# Nanobody variants against a bacterial ribonuclease P protein

A phenylalanine on a helix of the target, the protein component of bacterial ribonuclease P, stood out in a site that also took in neighboring strands and a stretch rich in lysine and arginine. The binder was a 117-residue nanobody. Every structure and outcome described here reflects a computed view of the interface, and none was measured in a laboratory.

Target sequence: MQSRHRLTGSKRFSQIHVEGSSAANRLLVIRYLANGSDCSRFGFLVSKRIGNAVVRNRVKRRLREAVRLNPVKEGWDALFIARRGAETAGFQELKDATDNLLRRADLVDTRPQPTGPGQTVDQPASRDSTDVPTDGFA

Starting nanobody: QWQLVESGGGLVQAGGSLRLSCTASGFISGFFVYGWYRQTAGNEREWVAFILDDGRAGYADSVKGRFTISRDNAKNTVYLQMNSLKPEDTAVYYCAAFNTATLSMSWGQGTPVTVSS

The predicted pose of the binder on its target:
């Protein structure tokens, strides 16, 4: 993950917790806050209570992919927090949970995406995805 | 519900140390992200440090290397060890926590710290 596209800086992480809006379902919590810039950044928090490093990295990877599959609005910082059950959920369950929260947070861009010649949008490259403890928090 | 109670503030000479404590009490469910913040008169609260429920932590640049955040999950307590204190560290220090089960945020009452030169 390129550092410019990460949810970077422990200050911003804390600001999202203090000032951000929330939604939750059985598997996930989202905290989100407008960032005033032209790109969105994402972080993923999976507690050691969820599982060992292998399990946590798998959950994070699946959540990153689920976000990448959505046409997300730009200008937002968002933190996904895994709840108990995310470690045993299948990918489609995690994707459905992710899609649910992005929609409820009004972060899905429903405008037609320009995919024609002369513009190629690499959504993973335009979204900052940050794993809280592995990407510069502490 | 649950509440945060801070303690450990006081007056200390520059170069000295203090340890702040913050205890969560009441119904505790889910996991918490704890933070320490500080505020001087007439200014907005400044973030100082955070700690996750598994011990991973982050610090503001102004305190990195001098302050250490830690937690004791059995006691539902978070600590801020403040070493090599400077007069510019003078502030009211607040504990804050976000509970993932209830989606709630809570603040402590604040504990004043004065560092005299």
């Amino acid at each position: 993950m390129q550092s410019r596209h990460r949810l970077t800086g422990s200050k911003r992480f804390s600001q999202i917790h203090v000032e951000g809006s929330s939604a939750a379902n059985r598997l996930l919590v989202i905290r989100y806050l407008a960032n005033g810039s032209d790109c969105s950044r994402f972080g993923f928090l999976v507690s050691k209570r969820i599982g060992n490093a292998v399990v946590r990295n798998r959950v994070k990877r699946r959540l990153r992919e689920a976000v990448r599959l959505n046409p997300v609005k730009e200008g937002w910082d968002a933190l996904f927090i895994a709840r108990r059950g995310a470690e045993t959920a299948g990918f489609q369950e995690l994707k459905d949970a992710t899609d649910n929260l992005l929609r409820r947070a009004d972060l899905v861009d429903t405008r037609p995406q320009p995919t024609g010649p002369g513009q190629t949008v690499d959504q993973p490259a335009s979204r900052d995805s940050t794993d809280v403890p592995t990407d510069g928090f502490a | 519900q649950w509440q945060l109670v801070e303690s450990g503030g006081g007056l200390v000479q520059a170069g000295g140390s203090l340890r702040l404590s913050c205890t969560a009490s009441g119904f505790i469910s889910g996991f918490f992200v704890y933070g320490w913040y500080r505020q001087t008169a007439g200014n907005e609260r400044e973030w100082v440090a955070f700690i996750l429920d598994d011990g991973r932590a982050g610090y503001a640049d102004s305190v990195k290397g001098r302050f250490t955040i830690s937690r004791d999950n059995a006691k539902n307590t978070v600590y801020l060890q403040m070493n090599s204190l400077k007069p510019e560290d003078t502030a009211v220090y607040y504990c804050a926590a976000f509970n993932t089960a209830t989606l709630s945020m809570s603040w402590g009452q604040g504990t004043p710290v004065t560092v005299s030169s």

Residues were numbered sequentially along each chain, without an antibody numbering scheme. In the starting model that phenylalanine, target Phe13, met binder Val33 in CDR1 and Phe50 and Leu52 in CDR2. The binder's framework lay along the same helix, and CDR3 reached across the strands. Each design was made from, and compared with, the best design so far, called the template.

## F50K

F50K replaced binder Phe50, which rested against target Ser10, Phe13 and Phe137. The predicted affinity of this variant, set against the template, came out far behind. It could not be placed reliably on the target. Lysine probably suited the spot poorly because it put a charge where a ring had met aromatic neighbors.

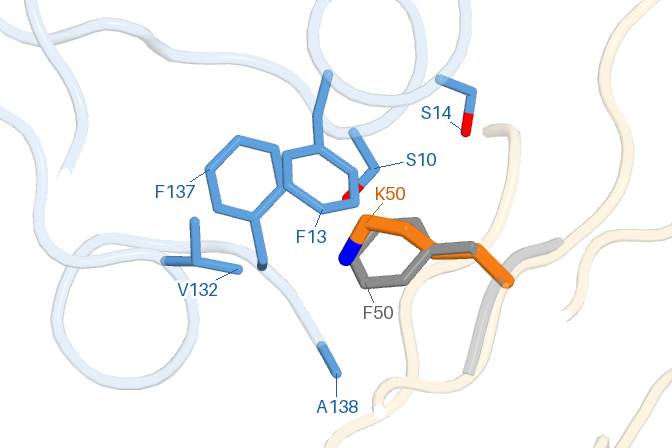
F50K laid onto the template's pose, with the old side chain in gray, the new one in orange, and target residues including Ser10, Phe13 and Phe137 in blue. Only one of the repeated predictions is pictured each time, with dashes for its possible hydrogen bonds; some don't hold up in repeat predictions, and the text doesn't count them.

## F50Y and L103Q

This design combined F50Y, at the same aromatic contact, with L103Q in CDR3, where leucine had covered target Ala23, Ala24 and Val29. The variant was predicted to bind far less avidly than the template. No dependable binding mode emerged. Both mutations added polar groups to largely nonpolar contacts, and either or both may have been responsible.

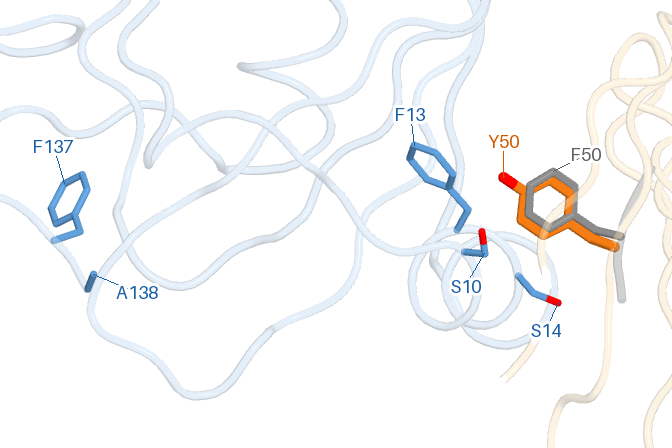
F50Y beside target Ser10, Phe13, Ser14 and Phe137.

## R56M

R56M changed binder Arg56 in CDR2, which hydrogen-bonded to the backbone of target Val46 while lying near the like charges of the target's own Arg56 and Lys60. When the mutation was introduced, the modelled complex was weaker. Methionine leaned on target Pro133 and made no bond to Val46, suggesting that the hydrogen bond was worth more than relief from charge repulsion.

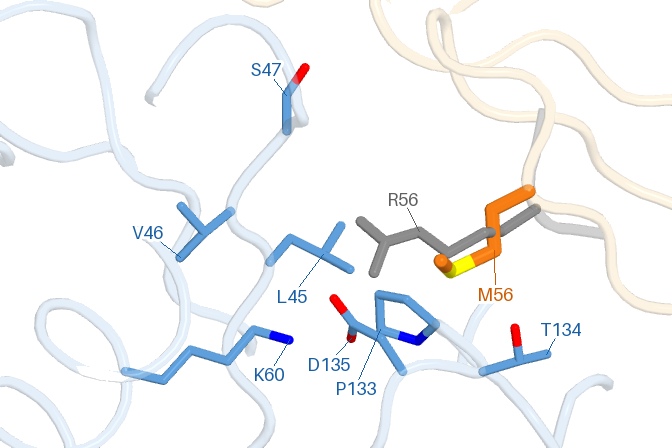
R56M with target Val46, Lys60 and Pro133.

## F98E

Binder Phe98 in CDR3, which lay against target His17 and Arg31, became glutamate. The prediction for F98E was a far worse binder. Its position on the target was uncertain. Although glutamate can pair with arginine, the result suggested that a charge could not replace a broad, flat ring here.

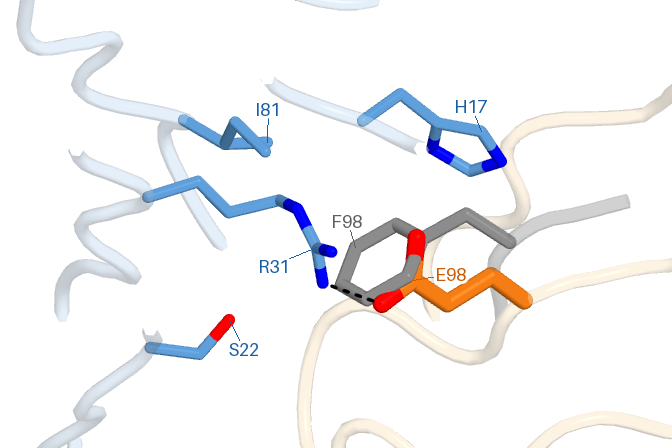
F98E among target His17, Ser22, Arg31 and Ile81.

## F98I

F98I offered target His17 and Arg31 a branched aliphatic side chain in place of the same ring. As a result, much of the predicted affinity was lost. Again there was no trustworthy arrangement to inspect. Hydrophobicity alone appeared insufficient, perhaps because isoleucine cannot stack against histidine or arginine as a ring can.

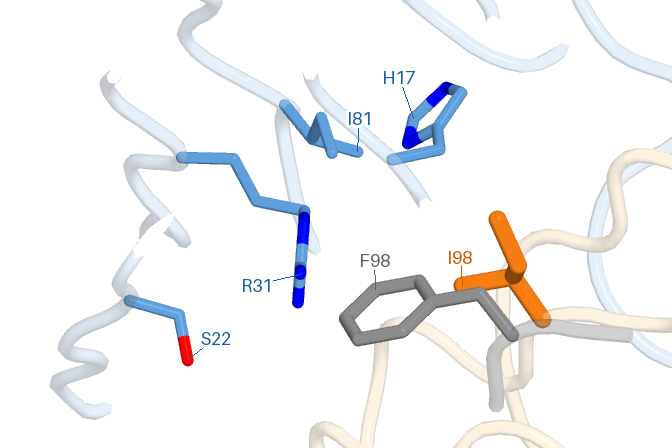
F98I with target His17, Ser22, Arg31 and Ile81.

## T100V

T100V exchanged a hydroxyl for a methyl group at binder Thr100, a CDR3 residue that only grazed target Arg83. The mutation left the predicted interaction about where it was, and it was not carried forward. Valine brushed target Val29 and Ile81, so one marginal contact seemed to have been traded for others of similar worth.

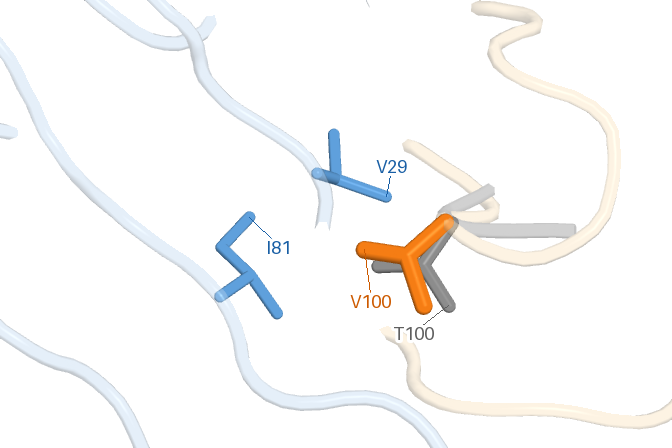
T100V near target Val29 and Ile81.

## F50T and L52G

F50T shortened the binder side chain facing target Ser10, Phe13 and Phe137, while L52G removed the one touching target Phe13, Leu45 and Val132. Against the template, this variant's computed affinity fell far behind. The model gave no convincing complex. Together the mutations probably stripped much of the nonpolar cover from Phe13, although their effects could not be separated.

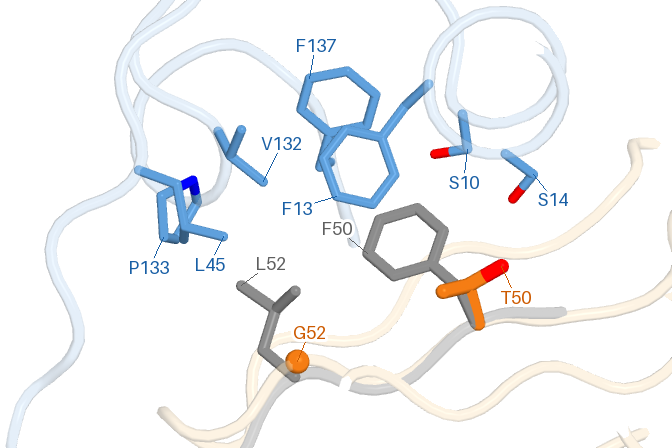
F50T and L52G laid onto the template's pose, with target Phe13, Leu45, Val132 and Phe137.

## G58I

G58I added a branched side chain at binder Gly58 in CDR2, which made only glancing contact with target Ser10. The variant was expected to bind much less avidly than the template. Its contacts could not be assigned with confidence. Isoleucine may have crowded the interface or disturbed a backbone shape that glycine allowed.

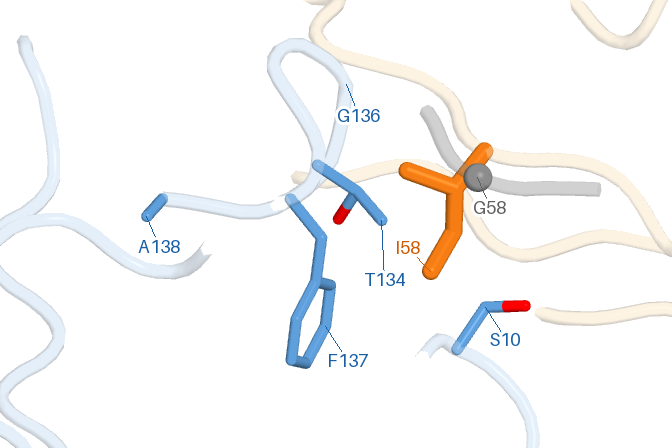
G58I near target Ser10, Thr134 and Phe137.

## R56I

R56I returned to the binder arginine that bonded to the backbone of target Val46. With isoleucine introduced, the predicted complex was far weaker. The binder had no well-defined placement. Like methionine, isoleucine has no side-chain hydrogen-bond donor, and its stiffer, branched shape may have been harder to accommodate.

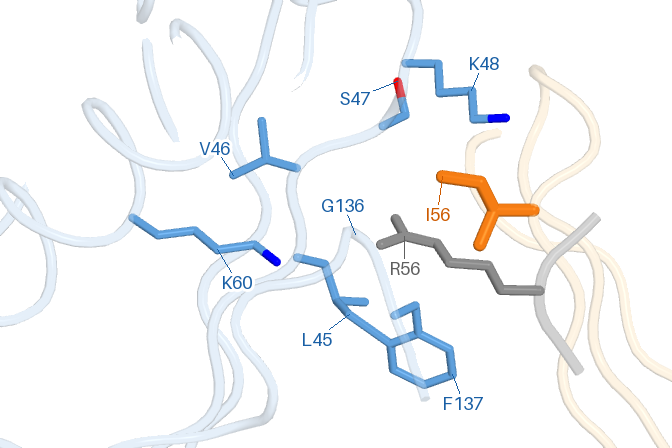
R56I beside target Val46, Lys48 and Lys60.

## R56Y

R56Y substituted a hydroxyl-bearing ring for the same arginine and its link to target Val46. The computed outcome was a much worse binder. No reliable geometry was obtained. Tyrosine can donate a hydrogen bond, but it presumably lacked the flexible reach that brought arginine to the target backbone.

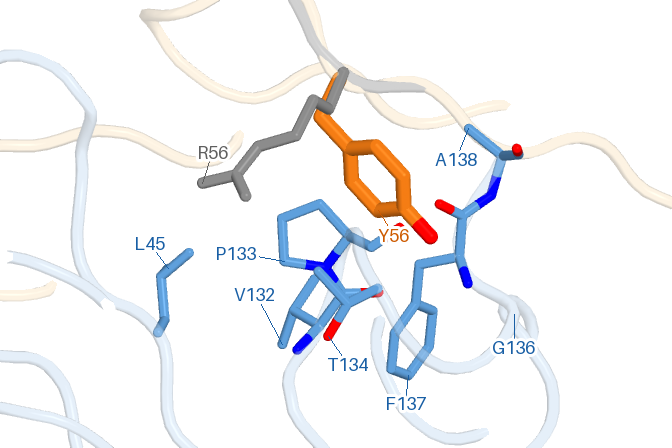
R56Y laid onto the template's pose, with target Leu45, Pro133 and Phe137.

## A57S and M105N

A57S altered a CDR2 alanine with no steady target contact, and M105N replaced a CDR3 methionine that rested on target Val18. As a result of the pair, predicted affinity was gained, and this design became the template. Binder Asn105 hydrogen-bonded to target Arg31, while Ser57 skimmed target Phe137 and binder Arg56 settled against that ring. The new hydrogen bond and the added CDR2 contact were both plausible contributors, but neither mutation was tested alone.

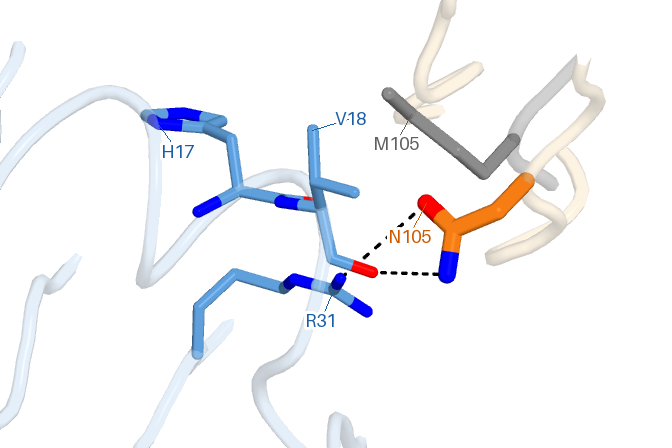
M105N with target His17, Val18 and Arg31.

## Y34M

Y34M changed binder Tyr34 in CDR1, which had no persistent contact with the target. The mutation strengthened the predicted interaction and joined A57S and M105N in the template. Methionine made no steady contact either, although binder Phe50 exchanged target Phe137 for Thr134 as a neighbor. The contacts did not explain the gain, which may have arisen within the nanobody.

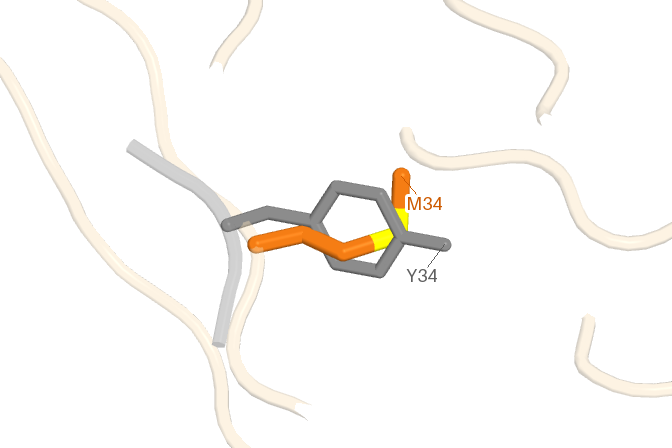
Y34M, with no target residue close enough to be drawn.

## F50N

F50N placed a small amide at binder Phe50, which now touched target Ser10, Phe13 and Thr134. The variant's predicted affinity came out behind that of the template. Asparagine formed a hydrogen bond to target Ser14 but gave up the ring's contacts. A polar bond apparently could not repay the lost cover over Phe13, in keeping with the other designs altered here.

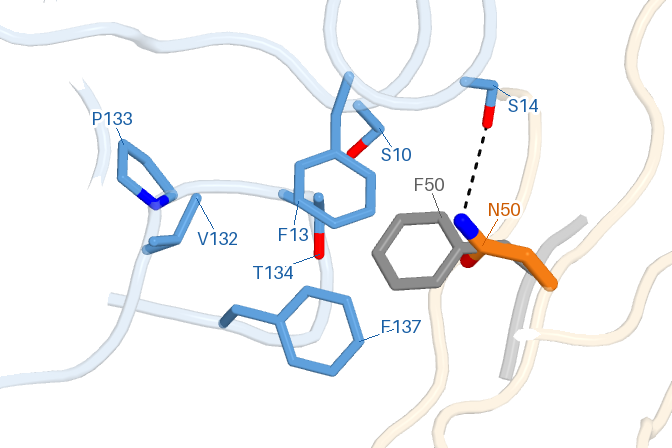
F50N among target Ser10, Phe13, Ser14 and Thr134.

## D54I

D54I replaced binder Asp54 in CDR2, which lay against target Lys48 and hydrogen-bonded to its backbone. The variant was predicted to bind less avidly than the template. Isoleucine still touched Lys48, but without the bond. Binder Phe32 gained contact with target Val46 and Ser47, and binder Val33 with target Phe13. However, the binder lost the Asp53 salt bridge to target Arg49, the Tyr37 bond to the target Ser14 backbone and the Phe50 contact with target Thr134. Aspartate probably helped seat the loop on this basic stretch.

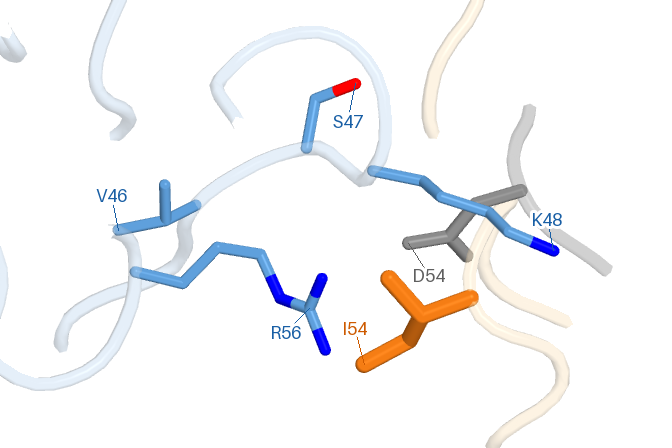
D54I beside target Val46, Ser47 and Lys48.

## A101R

A101R lengthened binder Ala101, a CDR3 residue in faint contact with target Arg83. When arginine was introduced, the modelled complex was tighter, and the mutation was added to the template. Arg101 likewise only grazed Arg83, and the salt bridge from binder Asp53 to target Arg49 disappeared. These contacts offered no explanation for the improvement.

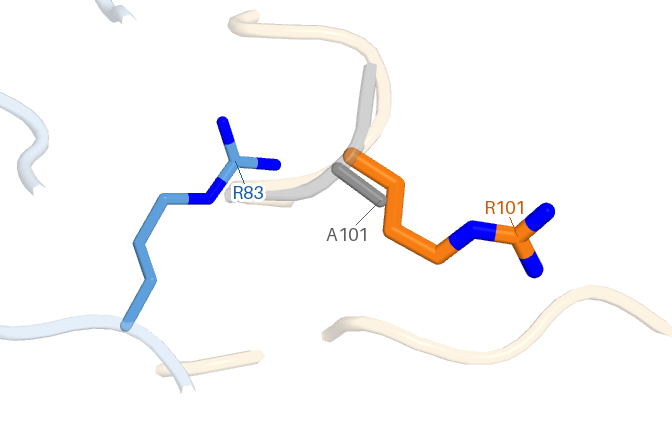
A101R near target Arg83.

## F98L

F98L put leucine at binder Phe98, which in this template lay against target Val29 and Arg31. The prediction was a far worse binder. Leucine kept the Arg31 contact but not Val29, and binder Phe32 parted from target His17. Binder Asp53 gained contact with target Arg49, and binder Asn105 bonded to the His17 backbone. As with glutamate and isoleucine, the likely shortcoming was the absence of a large, flat ring.

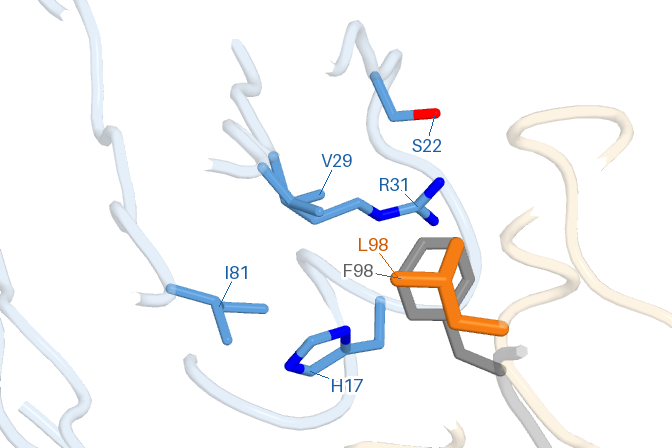
F98L among target His17, Val29, Arg31 and Ile81.

## The highest-ranked design

The best design carried Y34M, A57S, A101R and M105N. It was predicted to bind far better than the starting nanobody, and its interface was modelled with confidence.

Its sequence: QWQLVESGGGLVQAGGSLRLSCTASGFISGFFVMGWYRQTAGNEREWVAFILDDGRSGYADSVKGRFTISRDNAKNTVYLQMNSLKPEDTAVYYCAAFNTRTLSNSWGQGTPVTVSS

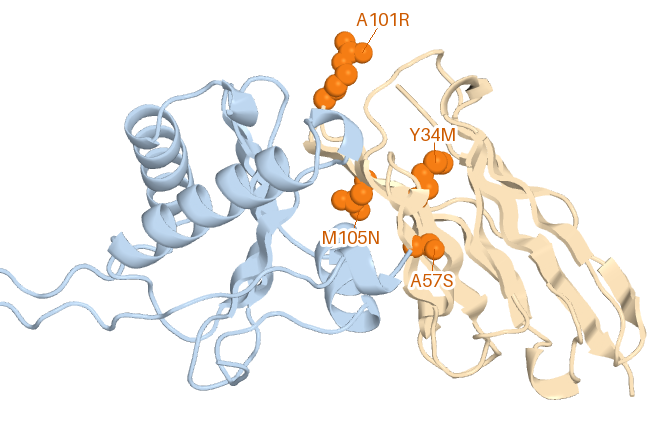
The whole final complex, with the target in pale blue, the binder in pale orange and the side chains that differ from the start as orange spheres.

## What the predictions favored

The predictions favored phenylalanine at binder position 50, against target Ser10 and Phe13, and at position 98, against target Val29 and Arg31. In CDR2 they also favored side chains that bonded to the target backbone: Asp54 to target Lys48, and Arg56 to target Val46, despite a nearby positive charge. Position 58 fared better as glycine than as isoleucine.

Binder Leu52 and Leu103 supplied nonpolar cover for target Phe13 and the Ala23, Ala24 and Val29 patch, respectively, although each was mutated only alongside Phe50. Framework Tyr37, Trp47 and Trp107 lined the target helix and were never varied. Ser57 and Asn105 were favored as a pair, with Asn105 bonding to the backbone of target Val18 in the final model.

The predicted gains came from mutations at positions with little direct contact, together with M105N. The changes to avoid, by these predictions, were charged or small polar residues at binder position 50, acidic or aliphatic residues at 98, bulk at 58, and hydrophobic or aromatic replacements for the side chains that bonded to the target backbone from CDR2.